# Exploring a nanobody interface with a phage-related protein

The target is a phage-related protein from Pseudomonadota, or possibly one domain of it. Its site combines helices bearing tyrosines and basic residues with an acidic tail.

Target sequence: MTGGKYDDYLEQRGRLIILQQLACEFNGHMHEERIQGILDRYLISRSIEWVRTQLRKLSELGAVKLQQDGGKLIAGLTRVGRDHIERRSPLDGVAWPDDEA

Starting nanobody: QVQLVESGGGMVQPGGSLRLSCAASGFTVSRYTMSWVRRAPGKGPEWVSYILSRSGELLYADSVKGRFTISRDNAKNTLYLQMNSLKPEDTALYYCARIDNRDPPLDYWGQGTQVTVSS

Predicted structure:
């Protein structure tokens, strides 16, 4: 459980970034450490455990499919996740992509 | 062209105050979620405050809550950060940022303004 609206905002934005970056992956999958590094480039510098929390939430929403490799998570984008980032069907707890006009 | 120009940094003693300004051009600040982010020496970046688009709701990291106030002046298209009761741990390069959740996301920020709090 997050500690307030600030934490909620950061998590919801982080979840959106994860989905958007997965959509760009050639093989459709990304290891948790690479996800952590991507979030850091967007100035969301958080622990791997924080990243795992976001991935599990996205999996609960049906937005990603998770696999394990040596105790580390690998995330793959689902159609549900793609529908969110393409603004076809909103997911609770994930920031909505900005409408550019 | 989106531009953000931060100013108002400087050296101040603990307990002092500073007001940072961020002059924005190329977009209307009230249409976007705006934020202040800081990067302290040897530490990762920290989003210290947000002002949410349209609604104007204010969000603060626990580390600055009660001491910092984010605001905007829509007529001047300018974002502010009022920093009171400054502590040495507030020493950092402070950036103004426009949050852009487009695909792919592209946040805009300026060159930053240095805040140094020391005896």
């Amino acid at each position: 459980m997050t500690g307030g609206k600030y934490d909620d905002y950061l998590e919801q934005r982080g979840r959106l970034i994860i989905l958007q970056q997965l959509a760009c992956e050639f093989n459709g999958h990304m290891h948790e450490e690479r996800i952590q590094g991507i979030l850091d480039r967007y100035l969301i510098s958080r622990s791997i455990e924080w990243v795992r929390t976001q991935l599990r939430k996205l999996s609960e929403l049906g937005a990603v499919k998770l696999q394990q490799d040596g105790g580390k998570l690998i995330a793959g984008l689902t159609r549900v996740g793609r529908d969110h980032i393409e603004r076809r069907s909103p997911l609770d707890g994930v920031a909505w992509p900005d409408d550019e006009a | 062209q989106v531009q953000l120009v931060e100013s108002g940094g400087g050296m101040v003693q603990p307990g002092g105050s500073l007001r940072l300004s961020c002059a924005a051009s190329g977009f209307t600040v009230s249409r976007y979620t705006m934020s202040w982010v800081r990067r302290a020496p040897g530490k990762g970046p920290e989003w210290v405050s947000y002002i949410l688009s349209r609604s104007g709701e204010l969000l603060y990291a626990d580390s600055v809550k009660g001491r910092f106030t984010i605001s905007r002046d829509n007529a001047k298209n300018t974002l502010y950060l009022q920093m009171n009761s400054l502590k040495p741990e507030d020493t950092a390069l402070y950036y103004c940022a426009r949050i852009d959740n487009r695909d792919p996301p592209l946040d805009y920020w300026g060159q930053g303004t240095q805040v140094t709090v020391s005896s």

Initially, the binder's CDR2 covers target K5, Y6 and Y9, its framework meets Y6 and L43, and its CDR3 reaches R13, L16, Q20, Y42 and the tail. Numbering is sequential along each chain, without an antibody scheme.

All structures and binding outcomes here are computed, not measured. Each round alters the baseline, the best binder so far.

## Round 1: N to M at position 101

Should I expect this substitution to boost binding?

No, expect a decline, so the baseline stays. In CDR3, methionine keeps a backbone hydrogen bond to target Q20 and lies against Y9, R13 and L16. It loses asparagine's hydrogen bonds to target R13 and D98, which may outweigh the added packing.

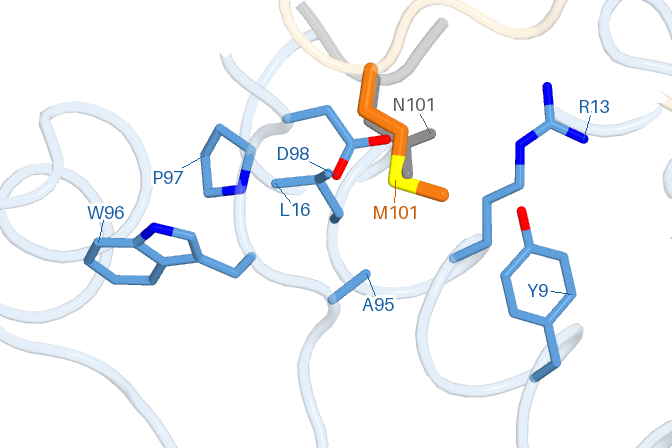
N to M at position 101, with the old side chain gray, the new orange, and target residues including R13, L16 and D98 blue. These views use one predicted model apiece and draw its polar contacts as dashes; only those that persist from model to model count as bonds in the text.

## Round 2: P to Q at position 105

Can you tell me if glutamine here compromises binding?

It doesn't; predicted binding strengthens, and Q105 joins the baseline. This CDR3 residue still touches target Y42, though proline's Q20 contact and backbone bond to Y42 disappear. Binder P104 settles against target I17 and Y42, and binder R54 pairs with target D98, while binder N101 loses its bond to target R13. Removing proline's constraint may let the loop sit better.

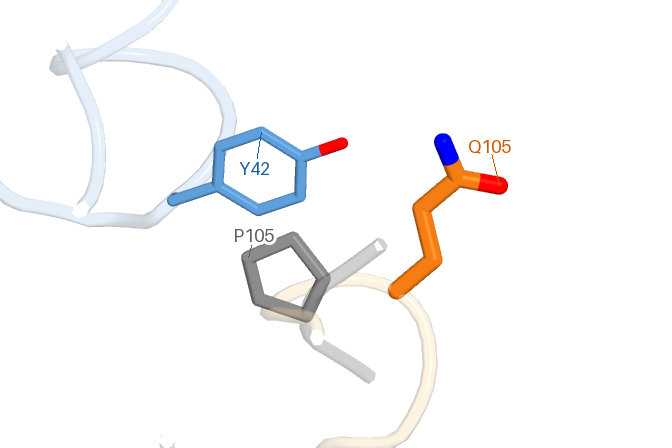
P to Q at position 105 beside target Y42, with the old binder overlaid on the new pose.

## Round 3: R to K at position 31, N to L at 101, P to L at 104

Is this trio something I'd regret ordering?

Probably; predicted binding worsens, and the baseline stands. In CDR3, L101 adds contact with target R13, while L104 trades target I17 and Y42 for Q20, Q21 and C24. Binder Q105 also leaves target Y42, and CDR1's K31 has no lasting partner. Slipping off that tyrosine may explain the decline.

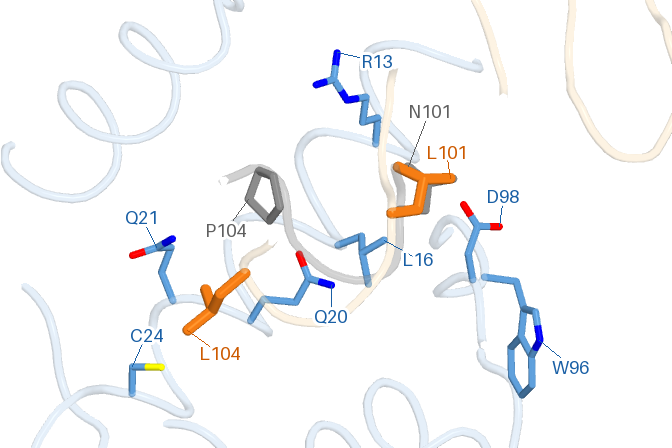
N to L at position 101 and P to L at 104, near target R13, L16, Q20 and Q21.

## Round 4: D to S at position 100

Should I expect serine here to boost binding?

No, expect essentially no change; the baseline keeps D100. Unlike aspartate, this CDR3 serine hydrogen-bonds to target D99. However, binder R54 loses its salt bridge to target D98, perhaps cancelling the benefit.

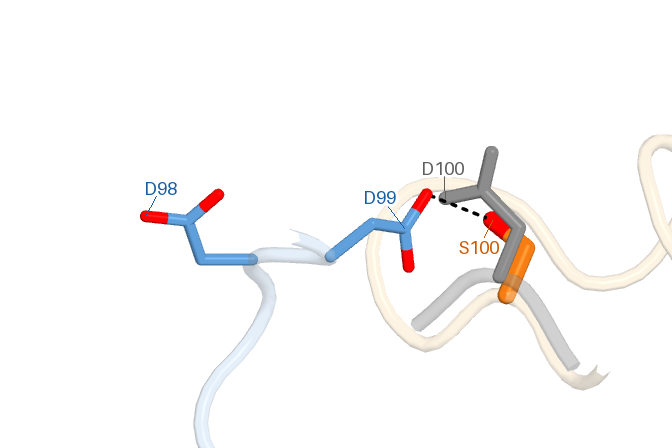
D to S at position 100, beside target D98 and D99.

## Round 5: Y to L at position 50, N to K at 101, R to Y at 102

Do these substitutions compromise binding?

Yes, severely in the prediction, so none is kept. Previously, CDR2's Y50 lay against target Y6 and Y9, while CDR3's N101 touched target L16 and its R102 lay along the acidic tail. The variant cannot be placed reliably, leaving the cause unresolved.

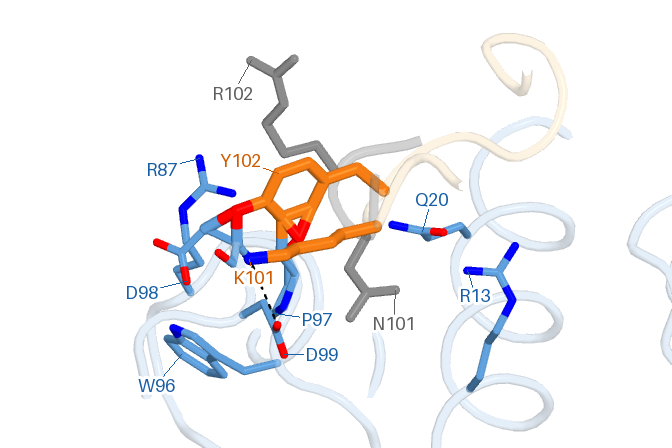
R to Y at position 102 and N to K at 101, near target R13, Q20 and D98.

## Round 6: Y to N at position 50, L to P at 59

Would I regret ordering this pair?

Probably; predicted binding falls sharply, and the baseline stays. Both original CDR2 residues cover target Y6 and Y9. No trustworthy arrangement emerges for the variant, but asparagine offers less nonpolar surface and proline could distort the strand.

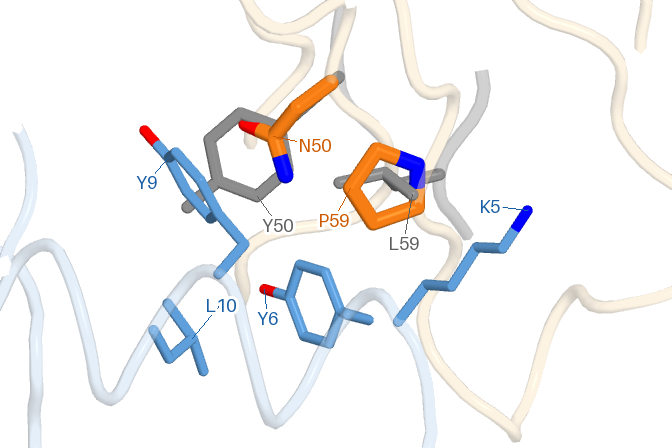
L to P at position 59 and Y to N at 50, near target K5, Y6 and Y9.

## Round 7: R to K at position 31, Y to S at 32, N to L at 101

Is a boost likely from this combination?

No, expect a steep decline; it is dropped. CDR1's R31 and Y32 only grazed target A101; now K31 grazes target E100 and S32 has no steady partner. Binder L101 adds contact with target D99, while binder R102 approaches the similarly positive target R87. These shifts don't clearly explain so large a loss.

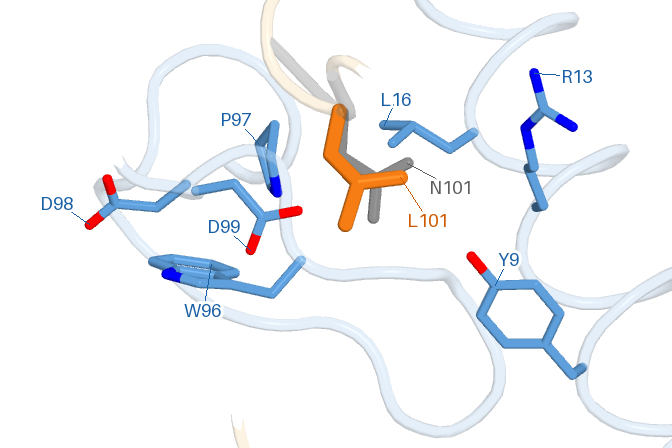
N to L at position 101, near target R13, L16 and D99.

## Round 8: P to L at position 104

Can you tell me if this substitution alone compromises binding?

Yes, modelled binding is far worse, so P104 stays. The proline rests against target I17 and Y42, whereas the leucine variant has no dependable placement. Proline's compact ring may both fit this surface and shape CDR3.

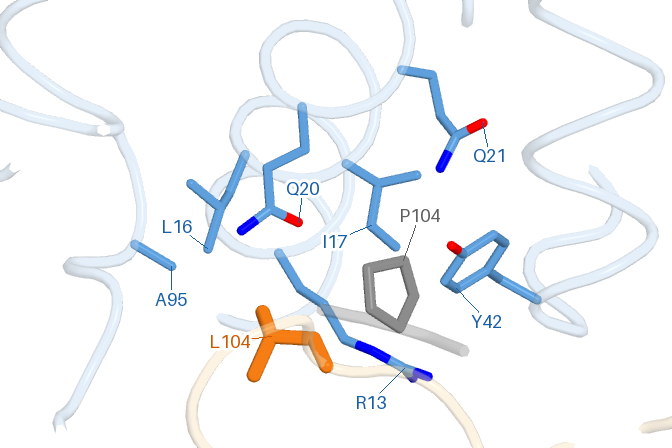
P to L at position 104, near target I17, Q20 and Y42.

## Round 9: L to N at position 52

Is asparagine here something I'd regret ordering?

Probably; predicted binding drops heavily, and L52 remains. This CDR2 leucine leans on target Y9. The variant's placement is uncertain, but a polar amide plausibly covers that ring less well.

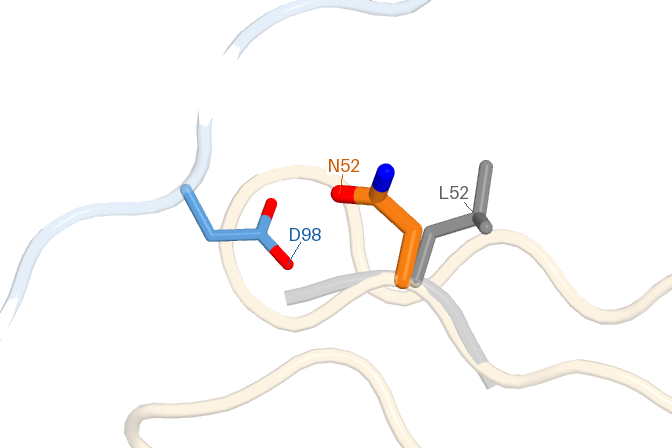
L to N at position 52 with target D98, the old binder overlaid on the new pose.

## Round 10: D to S at position 100, N to L at 101, Q to D at 105

Should I expect these substitutions to boost binding?

Yes, a boost is likely, and all three enter the baseline. In CDR3, S100 gains a hydrogen bond to target D99, L101 extends its packing from target L16 to R13 and P97, and D105 adds a hydrogen bond to target Y42. Serine alone made little difference and L101 appeared in unsuccessful combinations, so credit belongs to the set.

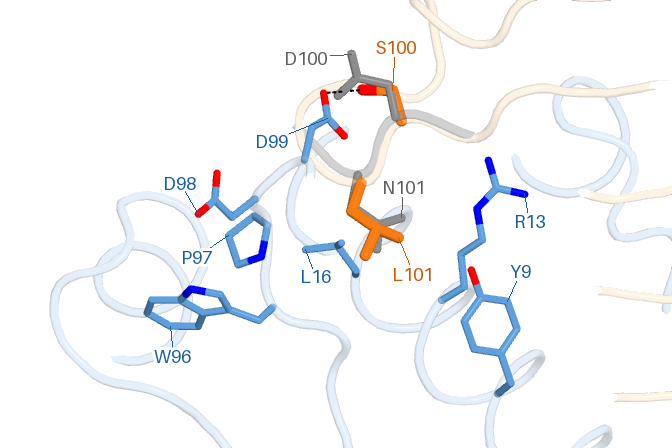
N to L at position 101 and D to S at 100, near target R13, L16, P97 and D99.

## Round 11: L to E at position 58, S to D at 100, D to P at 105

Does this set compromise binding?

Yes, predicted binding suffers greatly, and the baseline holds. CDR2 position 58 has no steady target partner either way. Binder D100 swaps serine's bond to target D99 for a probably repulsive approach to D98. Binder P105 bonds to target Y42 through its backbone instead, and neighbouring P104 loses target I17. No single cause is isolated.

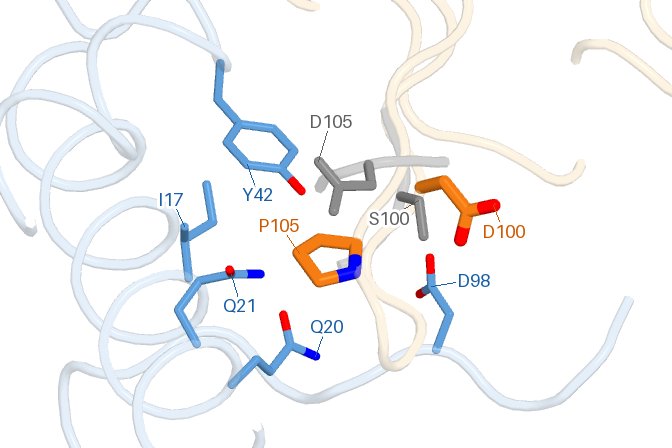
D to P at position 105 and S to D at 100 near target I17, Y42 and D98, with the old binder overlaid on the new pose.

## Round 12: T to Y at position 33

Would I regret ordering tyrosine here?

Probably; computed binding is much weaker, so T33 stays. This CDR1 threonine just brushes target Y9. A bulky ring may crowd the interface, though the new arrangement is too uncertain to tell.

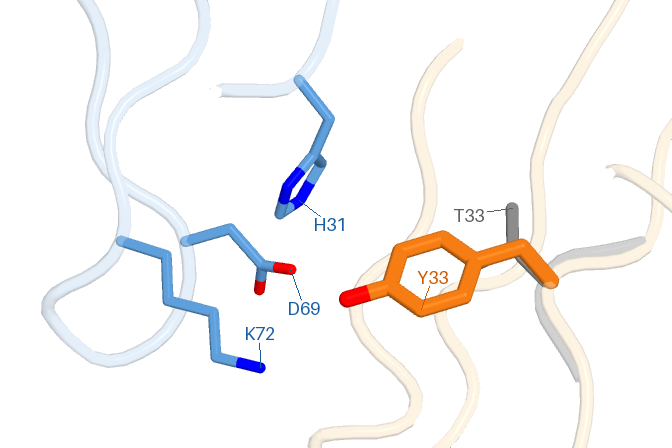
T to Y at position 33 with target H31, D69 and K72, the old binder overlaid on the new pose.

## Round 13: L to V at position 101

Should I expect valine to boost binding?

No, expect a large decline; L101 is retained. Leucine reaches target R13, L16 and P97. Valine is shorter and branches nearer the backbone, so it may fill that space poorly, but no reliable structure confirms this.

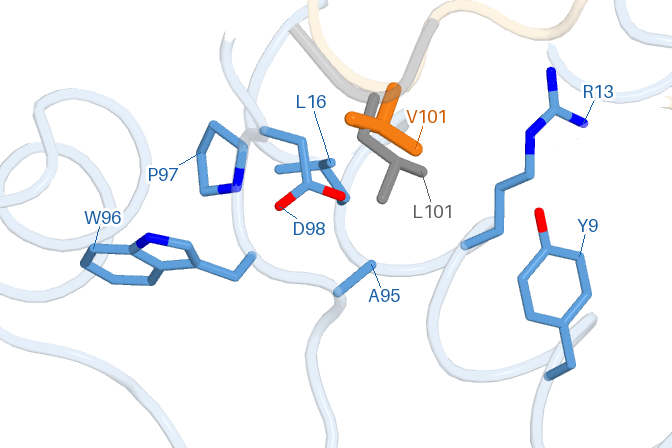
L to V at position 101, near target R13, L16 and P97.

## Round 14: Y to F at position 50, S to T at 53

Can you tell me if this pair compromises binding?

It doesn't; modelled binding strengthens, and both CDR2 substitutions join the baseline. F50 keeps target Y6 and Y9 and adds L10, suggesting that a ring without a hydroxyl suits this nonpolar patch. T53 gives up serine's contact with target E100, whose backbone now bonds to binder Y32. Either substitution could contribute.

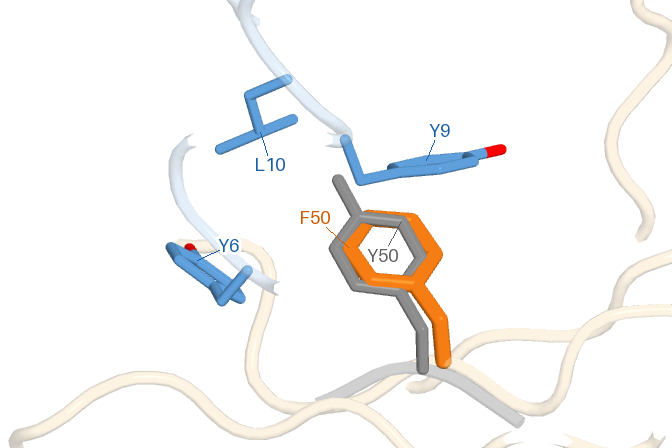
Y to F at position 50, beside target Y6, Y9 and L10.

## Round 15: E to D at position 57, D to I at 105

Is this pair something I'd regret ordering?

Probably; predicted binding gets worse, and neither is kept. In CDR2, the shorter D57 loses the salt bridge to target K5. In CDR3, I105 loses the hydrogen bond to target Y42 and scarcely reaches it. Either loss could matter.

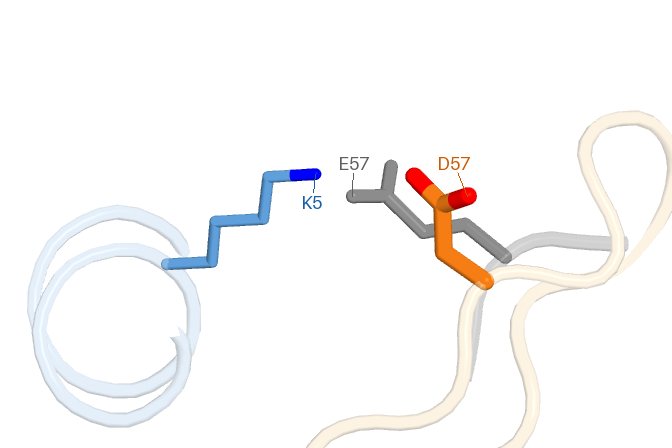
E to D at position 57, beside target K5.

## Round 16: F to Y at position 50, P to L at 104, D to R at 105

Should I expect a boost from this trio?

No, expect a major decline, leaving the baseline unchanged. Binder F50 covered target Y6, Y9 and L10, while binder P104 and D105 met target Y42. The new contacts cannot be trusted. L104 is a suspect, having fared badly alone on an earlier baseline.

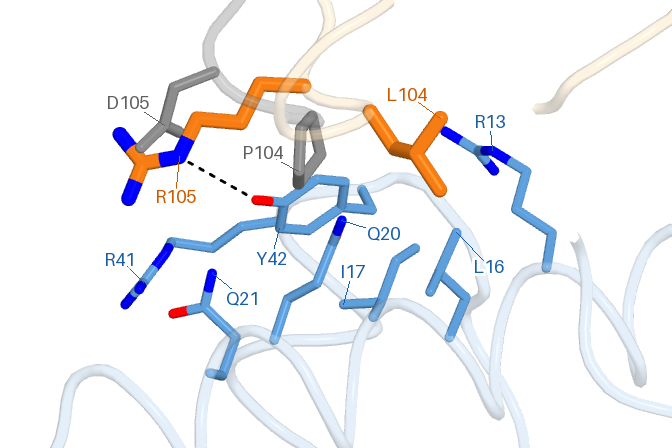
P to L at position 104 and D to R at 105, near target I17, R41 and Y42.

## Which design comes out ahead?

The round 14 design is predicted to bind far better than the start, with moderate confidence in its interface. It carries F50, T53, S100, L101 and D105.

Final sequence: QVQLVESGGGMVQPGGSLRLSCAASGFTVSRYTMSWVRRAPGKGPEWVSFILTRSGELLYADSVKGRFTISRDNAKNTLYLQMNSLKPEDTALYYCARISLRDPDLDYWGQGTQVTVSS

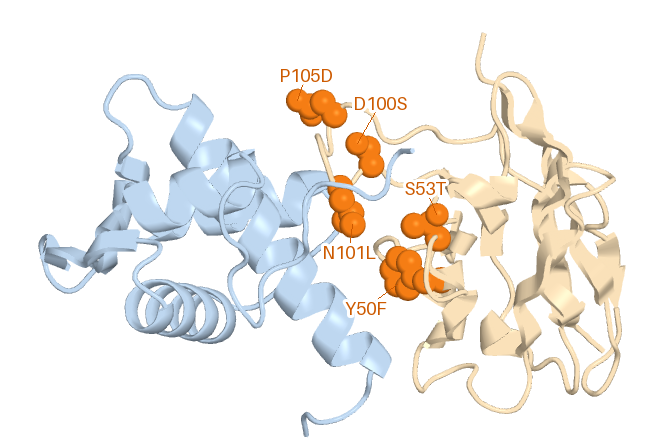
The final complex, with the target pale blue, the binder pale orange and side chains differing from the start as orange spheres.

## What does this target want from a binder?

The predictions favor nonpolar cover for target Y6, Y9 and L10, supplied by binder F50, L52 and L59. In CDR3, they favor leucine at 101 against target R13 and L16, alongside serine at 100 and an aspartate at 105 that hydrogen-bonds to target Y42. They also favor keeping binder P104 against target I17 and Y42.

Binder E57 and D107 form salt bridges with target K5 and R13, and framework P45, W47 and W109 surround target L43, though none is tested alone.

The predictions argue against asparagine at binder position 52, tyrosine at 33, methionine or valine at 101 and leucine at 104. Evidence from combinations also cautions against removing the ring at 50, shortening the acid at 57 or returning an acid to 100 beside the target's acidic tail.